User: The target is the Tetratrico peptide repeat group 5 domain-containing protein from Bacilli.

Target sequence: MSSEELEDALLGLGSTYRTLGEYEKSKQIFLKGMETYPDNKAIQTFYAMTLYNLKEHSKAMEILLNCLTETTKDPAILSYRKAIDFYSNQLDRLWK

Starting nanobody, numbered sequentially along the chain: EVQLVESGGGLVQAGGSLRLSCVASGITSSLEVMAWYRQPPGNERDWVATIGDEIKFYADSVKGRFTVSRDNAKNTLYLQMNSLEPEDTATYYCWDLFDDIWGQGTLVTVSS

The two are predicted to dock like this:
Amino acid sequence: MSSEELEDALLGLGSTYRTLGEYEKSKQIFLKGMETYPDNKAIQTFYAMTLYNLKEHSKAMEILLNCLTETTKDPAILSYRKAIDFYSNQLDRLWK
Amino acid sequence: EVQLVESGGGLVQAGGSLRLSCVASGITSSLEVMAWYRQPPGNERDWVATIGDEIKFYADSVKGRFTVSRDNAKNTLYLQMNSLEPEDTATYYCWDLFDDIWGQGTLVTVSS
Repeated sequence: MSSEELEDALLGLGSTYRTLGEYEKSKQIFLKGMETYPDNKAIQTFYAMTLYNLKEHSKAMEILLNCLTETTKDPAILSYRKAIDFYSNQLDRLWK
Repeated sequence: EVQLVESGGGLVQAGGSLRLSCVASGITSSLEVMAWYRQPPGNERDWVATIGDEIKFYADSVKGRFTVSRDNAKNTLYLQMNSLEPEDTATYYCWDLFDDIWGQGTLVTVSS
């Protein structure tokens, strides 16, 4: 019970810093949140939003695509999991 | 090295109030994000409140009764506890989230 409440508090704190424009503080909170609660996909998702604000767009997309494939129940998305995971960290790569 | 020392615990009747202090010492203390935890007798530590700058979060069991605050000039974290209940009986610890450092605790006993 108290562990779940702390997860929500860290998510809220990181999100509040992001909406205030304190992007580096937001990032530090979310990094600690993910270290402490590595299975919390909501923290990972909000971290990606902060990375977007910090212009780390490729990393933000990687995190969100990984979250998508790890949490989806949609059979169409699941049938492409291998491909999505393969591209998630190399979206800018050009293929001859 | 950062060291945290809690104080202000004691015996209080239900409905009463106490103010806990947590003084941080050490050259490298960040004090960016601090928290209060409590450990009831025979139980695990439970999260109570977290503060970052002026942004505060509370466990549902203490909302409206407890207030976390800090004085950065004194490197001191506070927990104002009002409307105390016997269920609030616990050893209270402060925690520095980024340094992962705990204080030694201060005992609060709430009698009915």

All binding effects here are estimated from computed structures, and none has been checked by experiment.

What does the binder change D53I do?

Reply: D53, in CDR2, lies against target Y17, hydrogen bonds to it and forms a salt bridge with target K25. With isoleucine there, predicted affinity decreases sharply, and no reliable binding mode emerges. A hydrocarbon side chain can supply neither the hydrogen bond nor the charge, which probably explains the loss. D53 stays.

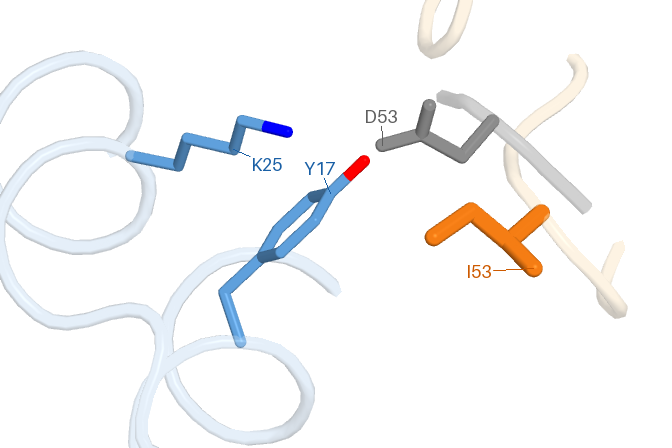
Binder change D53I beside target Y17 and K25, with the old side chain in gray, the new one in orange and target residues in blue. Only one of the repeated predictions is pictured each time, with dashes for its possible hydrogen bonds; the text goes by what most predictions agree on, which may be fewer bonds.

User: What about F98L in CDR3?

Reply: F98 rests on target Q28 and I29. The leucine variant is predicted to bind more tightly and becomes the best design so far. L98 keeps the contact with Q28 and trades I29 for target K32, while binder W95 now meets target L6. A smaller hydrophobic side chain may let the loop settle more comfortably against the helices.

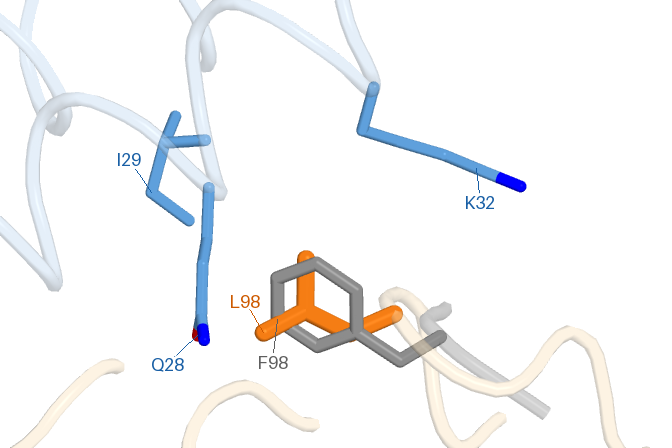
F98L with target Q28, I29 and K32.

User: With L98 in place, how does W95F fare?

Reply: W95, also in CDR3, has that new contact with target L6. Predicted affinity increases with phenylalanine, so the change is carried forward. F95 has no lasting contact with the target, but binder D100 gains a salt bridge to target K32, while also coming near the like-charged target E35. The benefit may be indirect, through the way the smaller ring positions CDR3.

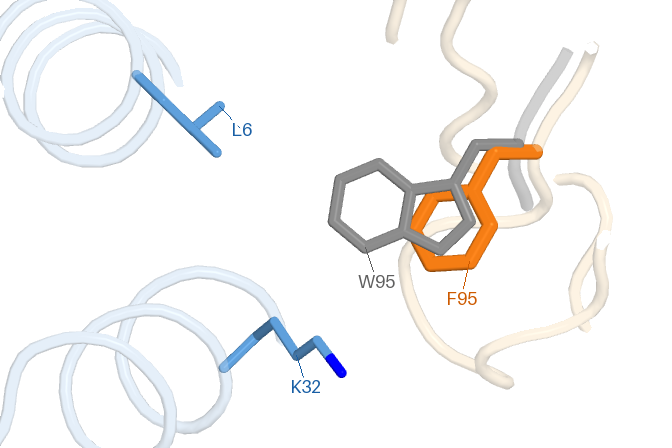
W95F with target L6 and K32.

User: And V33W in CDR1?

Reply: V33 sits against the hydrophobic side chains of target L13 and I29. Tryptophan is predicted to be very damaging, and valine is retained. The variant cannot be placed on the target with confidence. Both residues are hydrophobic, so the likely problem is size: a double ring may not fit where valine does.

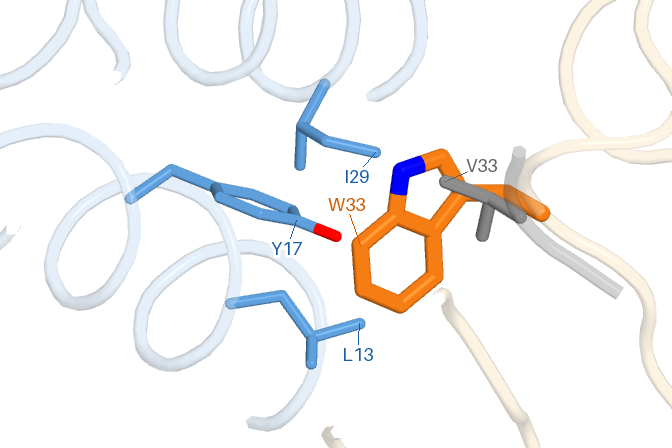
V33W among target L13, Y17 and I29.

User: Suppose E32Q, D53W, F57I and A59H are made together.

Reply: In CDR1, binder E32 only grazes target Y17 and K25. In CDR2, D53 hydrogen bonds to Y17 and pairs with K25, F57 covers target A9, G12 and L13, and A59 just reaches target E5. Predicted affinity is far lower for this combination, which is dropped. No dependable complex is modeled. Losing D53 is a plausible cause, given D53I, but the effects cannot be separated.

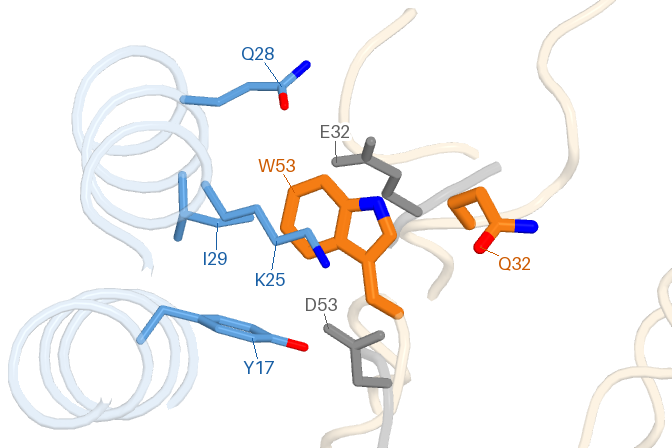
D53W and E32Q with target Y17, K25, Q28 and I29.

User: How about T50V, F57L, L97I and L98I?

Reply: In CDR2, T50 lightly touches target L6 and L13, and F57 spans target A9, G12 and L13. In CDR3, L97 meets target L10 and K32, and L98 meets target Q28. This variant is predicted to bind more weakly than the best design so far and is set aside. L57 keeps only L13, I97 keeps only K32, and V50 and I98 make just glancing contacts. Thinner packing overall probably accounts for the decrease, though no single change can be blamed.

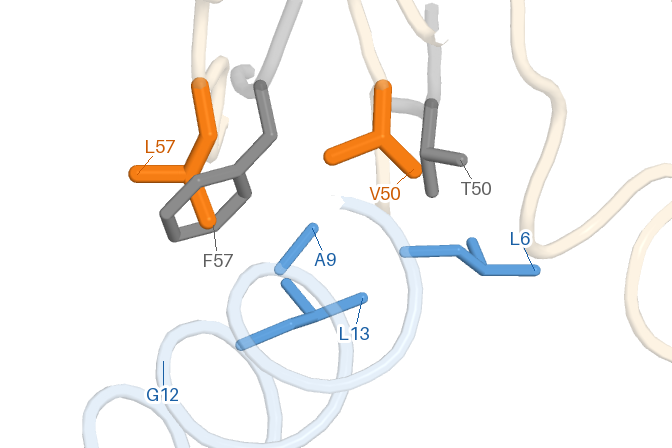
F57L and T50V with target L6, A9, G12 and L13.

User: What happens with K56T?

Reply: K56 lies in CDR2 but makes no consistent contact with the target. Predicted affinity is essentially unchanged, and the design keeps its lysine. T56 does not engage the target either, which suggests that this side chain matters little to the interface even though its neighbors are part of it.

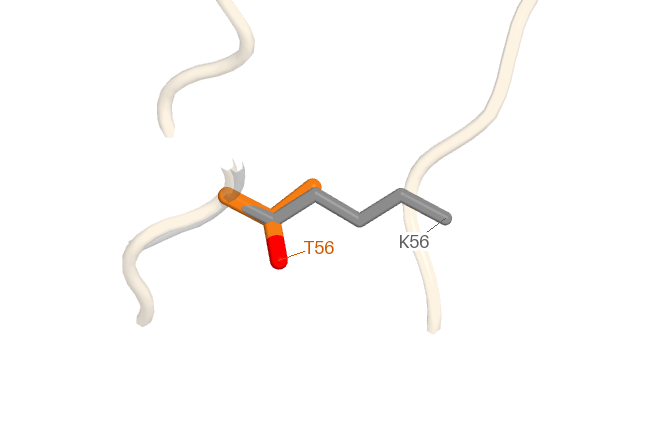
K56T, with no target residue close enough to show.

User: What comes of combining T28N, E54D, L97V and D99R?

Reply: Binder T28 in CDR1, E54 in CDR2 and D99 in CDR3 have no stable target contacts, whereas L97 leans on target L10 and K32. The combination is predicted to be advantageous, and all four changes enter the best design so far.

N28, D54 and R99 still make no sustained contact, and V97 now sits against target L6. Binder T50 also gains L6, and framework W47 extends to target S3 and E4. Backbone hydrogen bonds from binder G52 to target Y17 and from binder D60 to target E5 disappear, as does the close approach of the negative charges on D60 and E5. Better packing around the target's N-terminus may outweigh the lost bonds, but the gain belongs to the set as a whole.

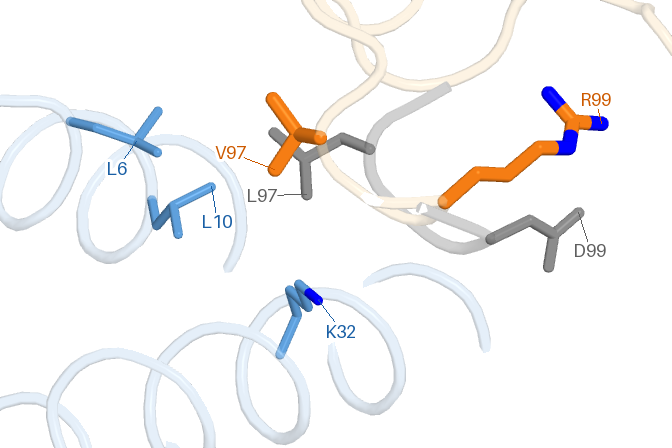
L97V and D99R with target L6, L10 and K32.

User: From there, what do G52Q, F57S, V97T and L98Y do?

Reply: Binder G52 skims target L13 and Y17, and F57 now contacts target M1 as well as A9, G12 and L13. In CDR3, V97 touches target L6, and L98 lies along target Q28 and K32. Together the changes are expected to hurt greatly, so none is kept. The prediction gives no trustworthy bound arrangement. Polar groups at 57 and 97 could weaken hydrophobic packing, and added bulk at 52 and 98 could crowd the interface.

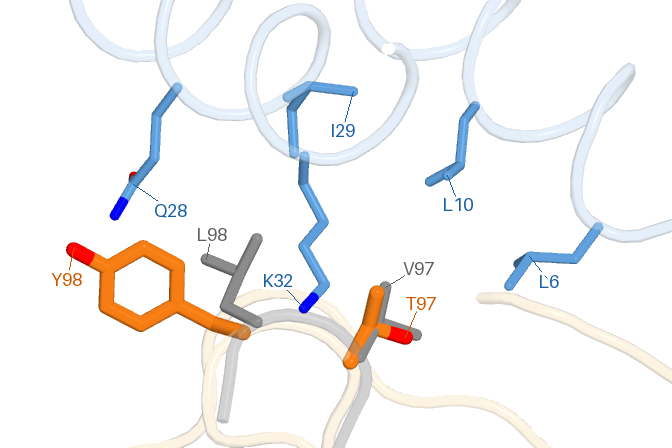
L98Y and V97T laid onto the earlier design's pose, with target L6, L10, Q28, I29 and K32.

User: And E32I by itself?

Reply: Binder E32 has only a faint contact with target Q28 at this stage. Predicted affinity decreases steeply with isoleucine, so glutamate remains. I32 brushes target Y17 and Q28. Elsewhere, binder T50 gains target A9 while W47 loses it, binder F57 loses target M1, and binder D60 loses a hydrogen bond to target S2. The local contacts do not explain so large an effect, although the distant losses suggest a change in how the binder sits.

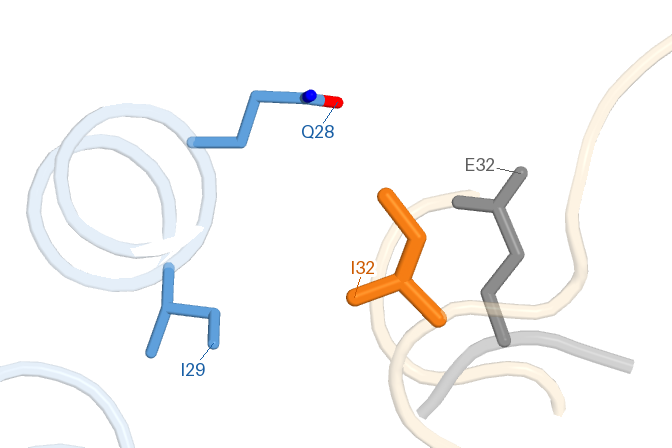
E32I with target Q28 and I29.

User: What is the effect of F57P?

Reply: The binder's F57 ring stretches across target M1, A9, G12 and L13. The proline variant is predicted to bind much more weakly and is discarded. P57 reaches only A9. Binder W47 loses target S3 and E4, and T50 loses target L6. In the framework, D46 gains a hydrogen bond to target S2, while D60 again approaches the negative charge of target E5. Proline probably covers too little of the helix and may also distort the binder's backbone.

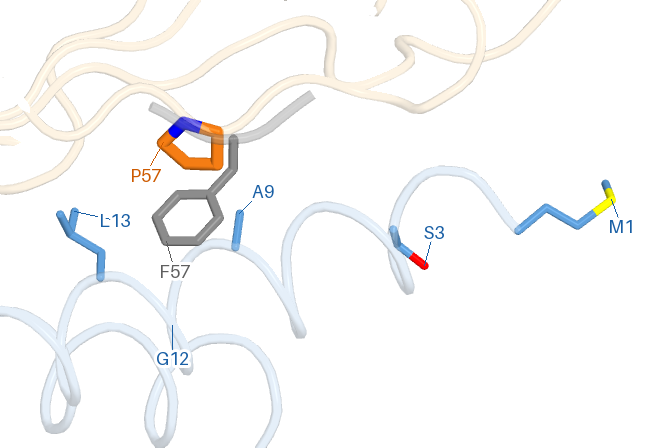
F57P with target M1, S3, A9, G12 and L13.

User: How does K56T behave in the current background?

Reply: Binder K56 still has no regular partner on the target. The change is predicted to be tolerated, with no clear gain or loss, and is not adopted. T56 again stays out of contact, consistent with a position that contributes little in either background.

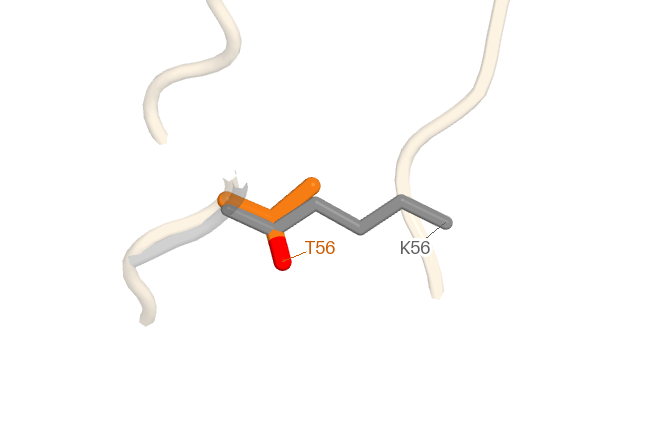
K56T on the binder, with no target residue near enough to draw.

User: Consider V33P, F57M, V97Y and D100E together.

Reply: Binder V33 contacts target L13 and I29, F57 covers the target patch around G12, and V97 rests on target L6. Binder D100 pairs with target K32, close to E35. Predicted affinity is much lower, leaving the best design so far unchanged. The variant has no convincing placement on the target. Several packing sites and a salt bridge are altered at once, so any of the changes could contribute.

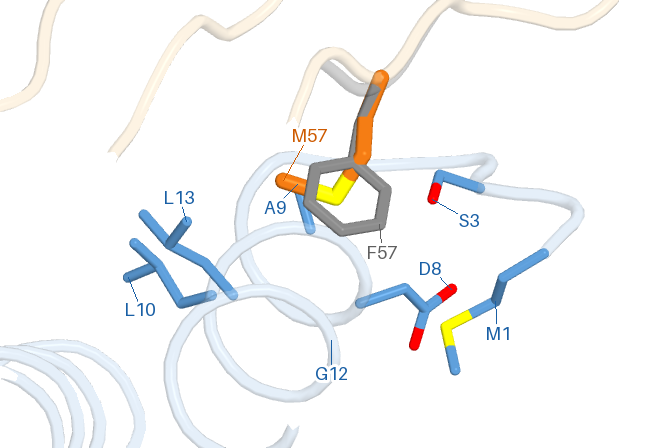
F57M laid onto the earlier design's pose, with target residues including M1, A9, G12 and L13.

User: What about F57V alone?

Reply: Binder F57 starts from the same contacts with target M1, A9, G12 and L13. Valine is expected to hurt considerably, and phenylalanine stays. V57 holds only A9, and binder T50 and V97 both lose target L6, although G52 regains its backbone hydrogen bond to target Y17. Hydrophobicity alone appears insufficient here. Target G12 has no side chain, which likely leaves a shallow surface suited to a broad, flat ring.

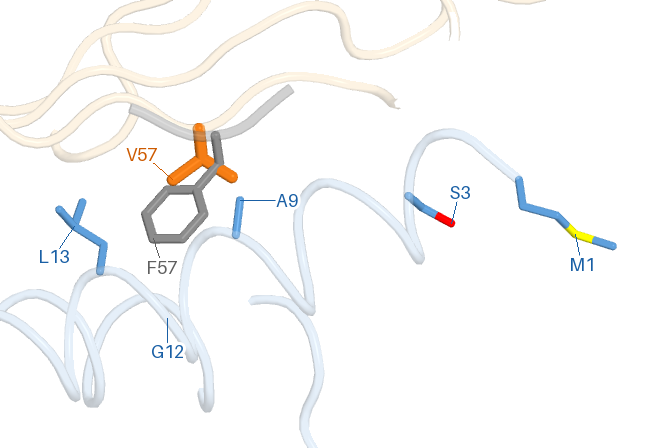
F57V with target M1, S3, A9, G12 and L13.

User: And V97Y on its own?

Reply: V97 is CDR3's contact with target L6. Tyrosine brings a large decrease in predicted affinity and is rejected. Y97 meets target L10 instead, and the binder shifts. Its D60 moves against the like-charged target E5 and forms a backbone hydrogen bond there, while W47 loses target S3 and E4 and T50 loses target L6. The bulky ring seems to push the binder out of its favored position.

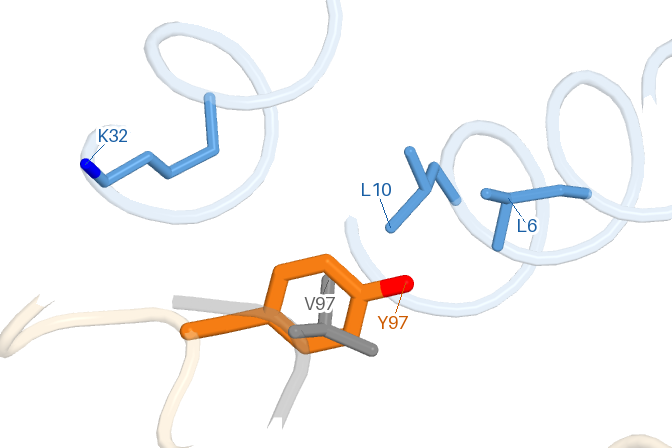
V97Y with target L6, L10 and K32.

User: How does Y58V compare?

Reply: Y58, in CDR2, makes only marginal contact with target S3. Predicted affinity stays about level, and tyrosine is retained. V58 is similarly peripheral, while binder G52 recovers its backbone hydrogen bond to target Y17 and F57 loses target M1. The ring at 58 apparently matters far less than the one next to it.

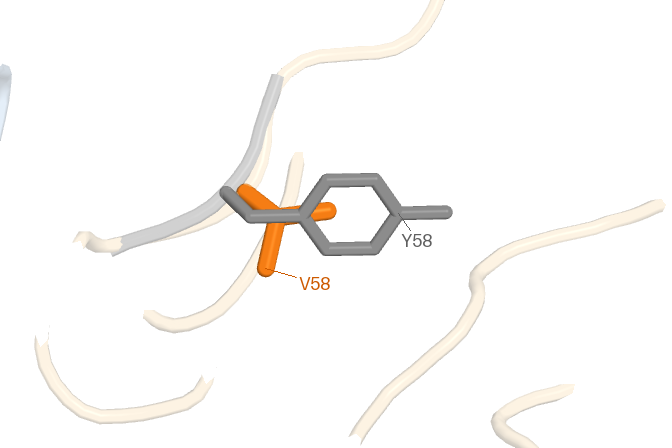
Y58V, with no target residue close enough to be drawn.

User: What does G52L do?

Reply: G52, in CDR2, lies just within reach of target L13 and Y17. Leucine is predicted to be highly damaging, so glycine stays. No well-defined complex results. There may be no room for a large side chain, or the loop may need glycine's flexibility to position D53. Either idea also fits the earlier variant containing G52Q.

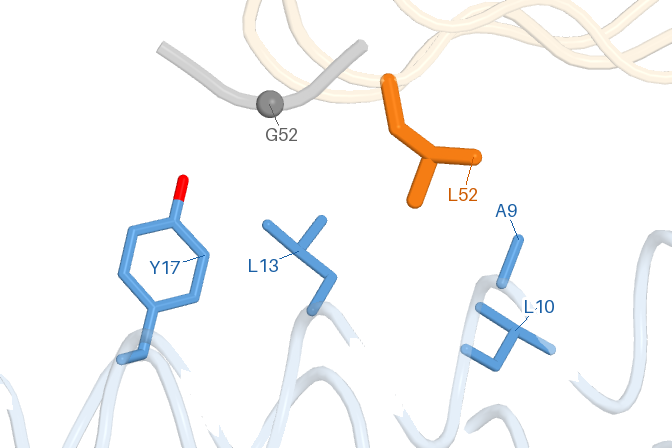
G52L with target A9, L10, L13 and Y17.

User: And D100Y?

Reply: D100, in CDR3, forms a salt bridge with target K32 and sits near target E35. With tyrosine, predicted affinity is far lower, and the change is not kept. The binder's placement becomes uncertain. Tyrosine would remove any repulsion from E35, but losing the salt bridge and adding a large ring probably cost more.

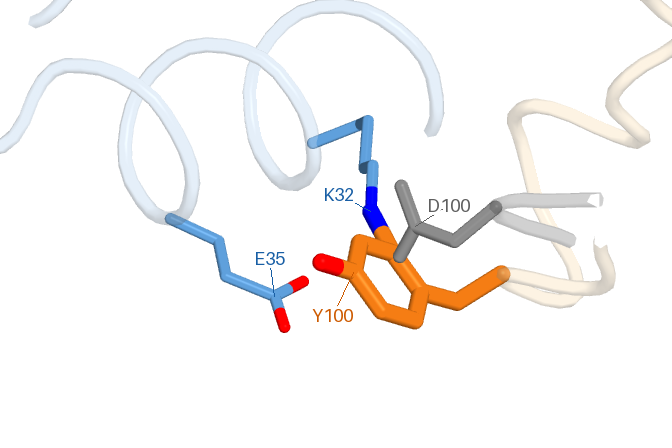
D100Y with target K32 and E35.

User: Which design is best overall, and what does this target want from a binder?

Reply: The best design carries T28N, E54D, W95F, L97V, F98L and D99R. Its predicted affinity is much higher than that of the starting nanobody, though confidence in the modeled interface is only moderate.

Its sequence is: EVQLVESGGGLVQAGGSLRLSCVASGINSSLEVMAWYRQPPGNERDWVATIGDDIKFYADSVKGRFTVSRDNAKNTLYLQMNSLEPEDTATYYCFDVLRDIWGQGTLVTVSS

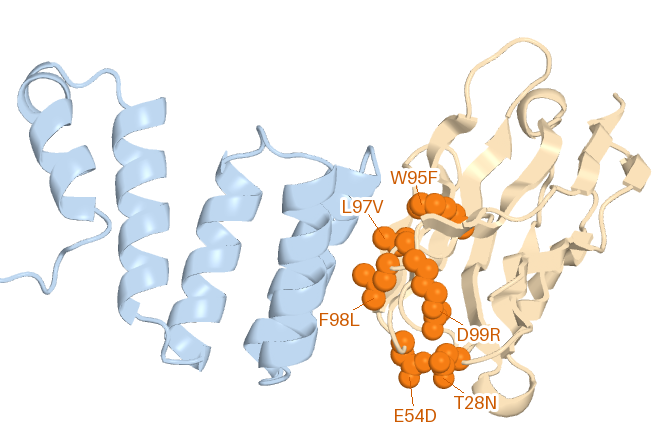
The whole final complex, with the target in pale blue, the binder in pale orange and side chains that differ from the start as orange spheres.

The predictions favor a hydrophobic center with acidic residues at its edges. At the center, binder F57 lays an aromatic ring over target A9, G12 and L13, and a compact V33 fits against target L13 and I29. Binder W47 covers target S3 through L6 and A9, and I55 meets target L13, T16 and Y17, although no variant probes either position. In CDR3, modest aliphatic side chains are favored: L98 against target Q28 and K32, and V97 against target L6, with valine's advantage over leucine seen only alongside other changes. Nearby, phenylalanine is preferred to tryptophan at binder position 95.

At the edges, the predictions favor binder D53 for target Y17 and K25, and binder D100 for target K32. They also favor keeping the binder's G52 and E32 despite their light contacts, while positions 56 and 58 tolerate the changes tried. They weigh against bulky side chains at binder positions 33, 52 and 97, smaller replacements for F57, and hydrophobic or aromatic substitutes for the acids at 32, 53 and 100.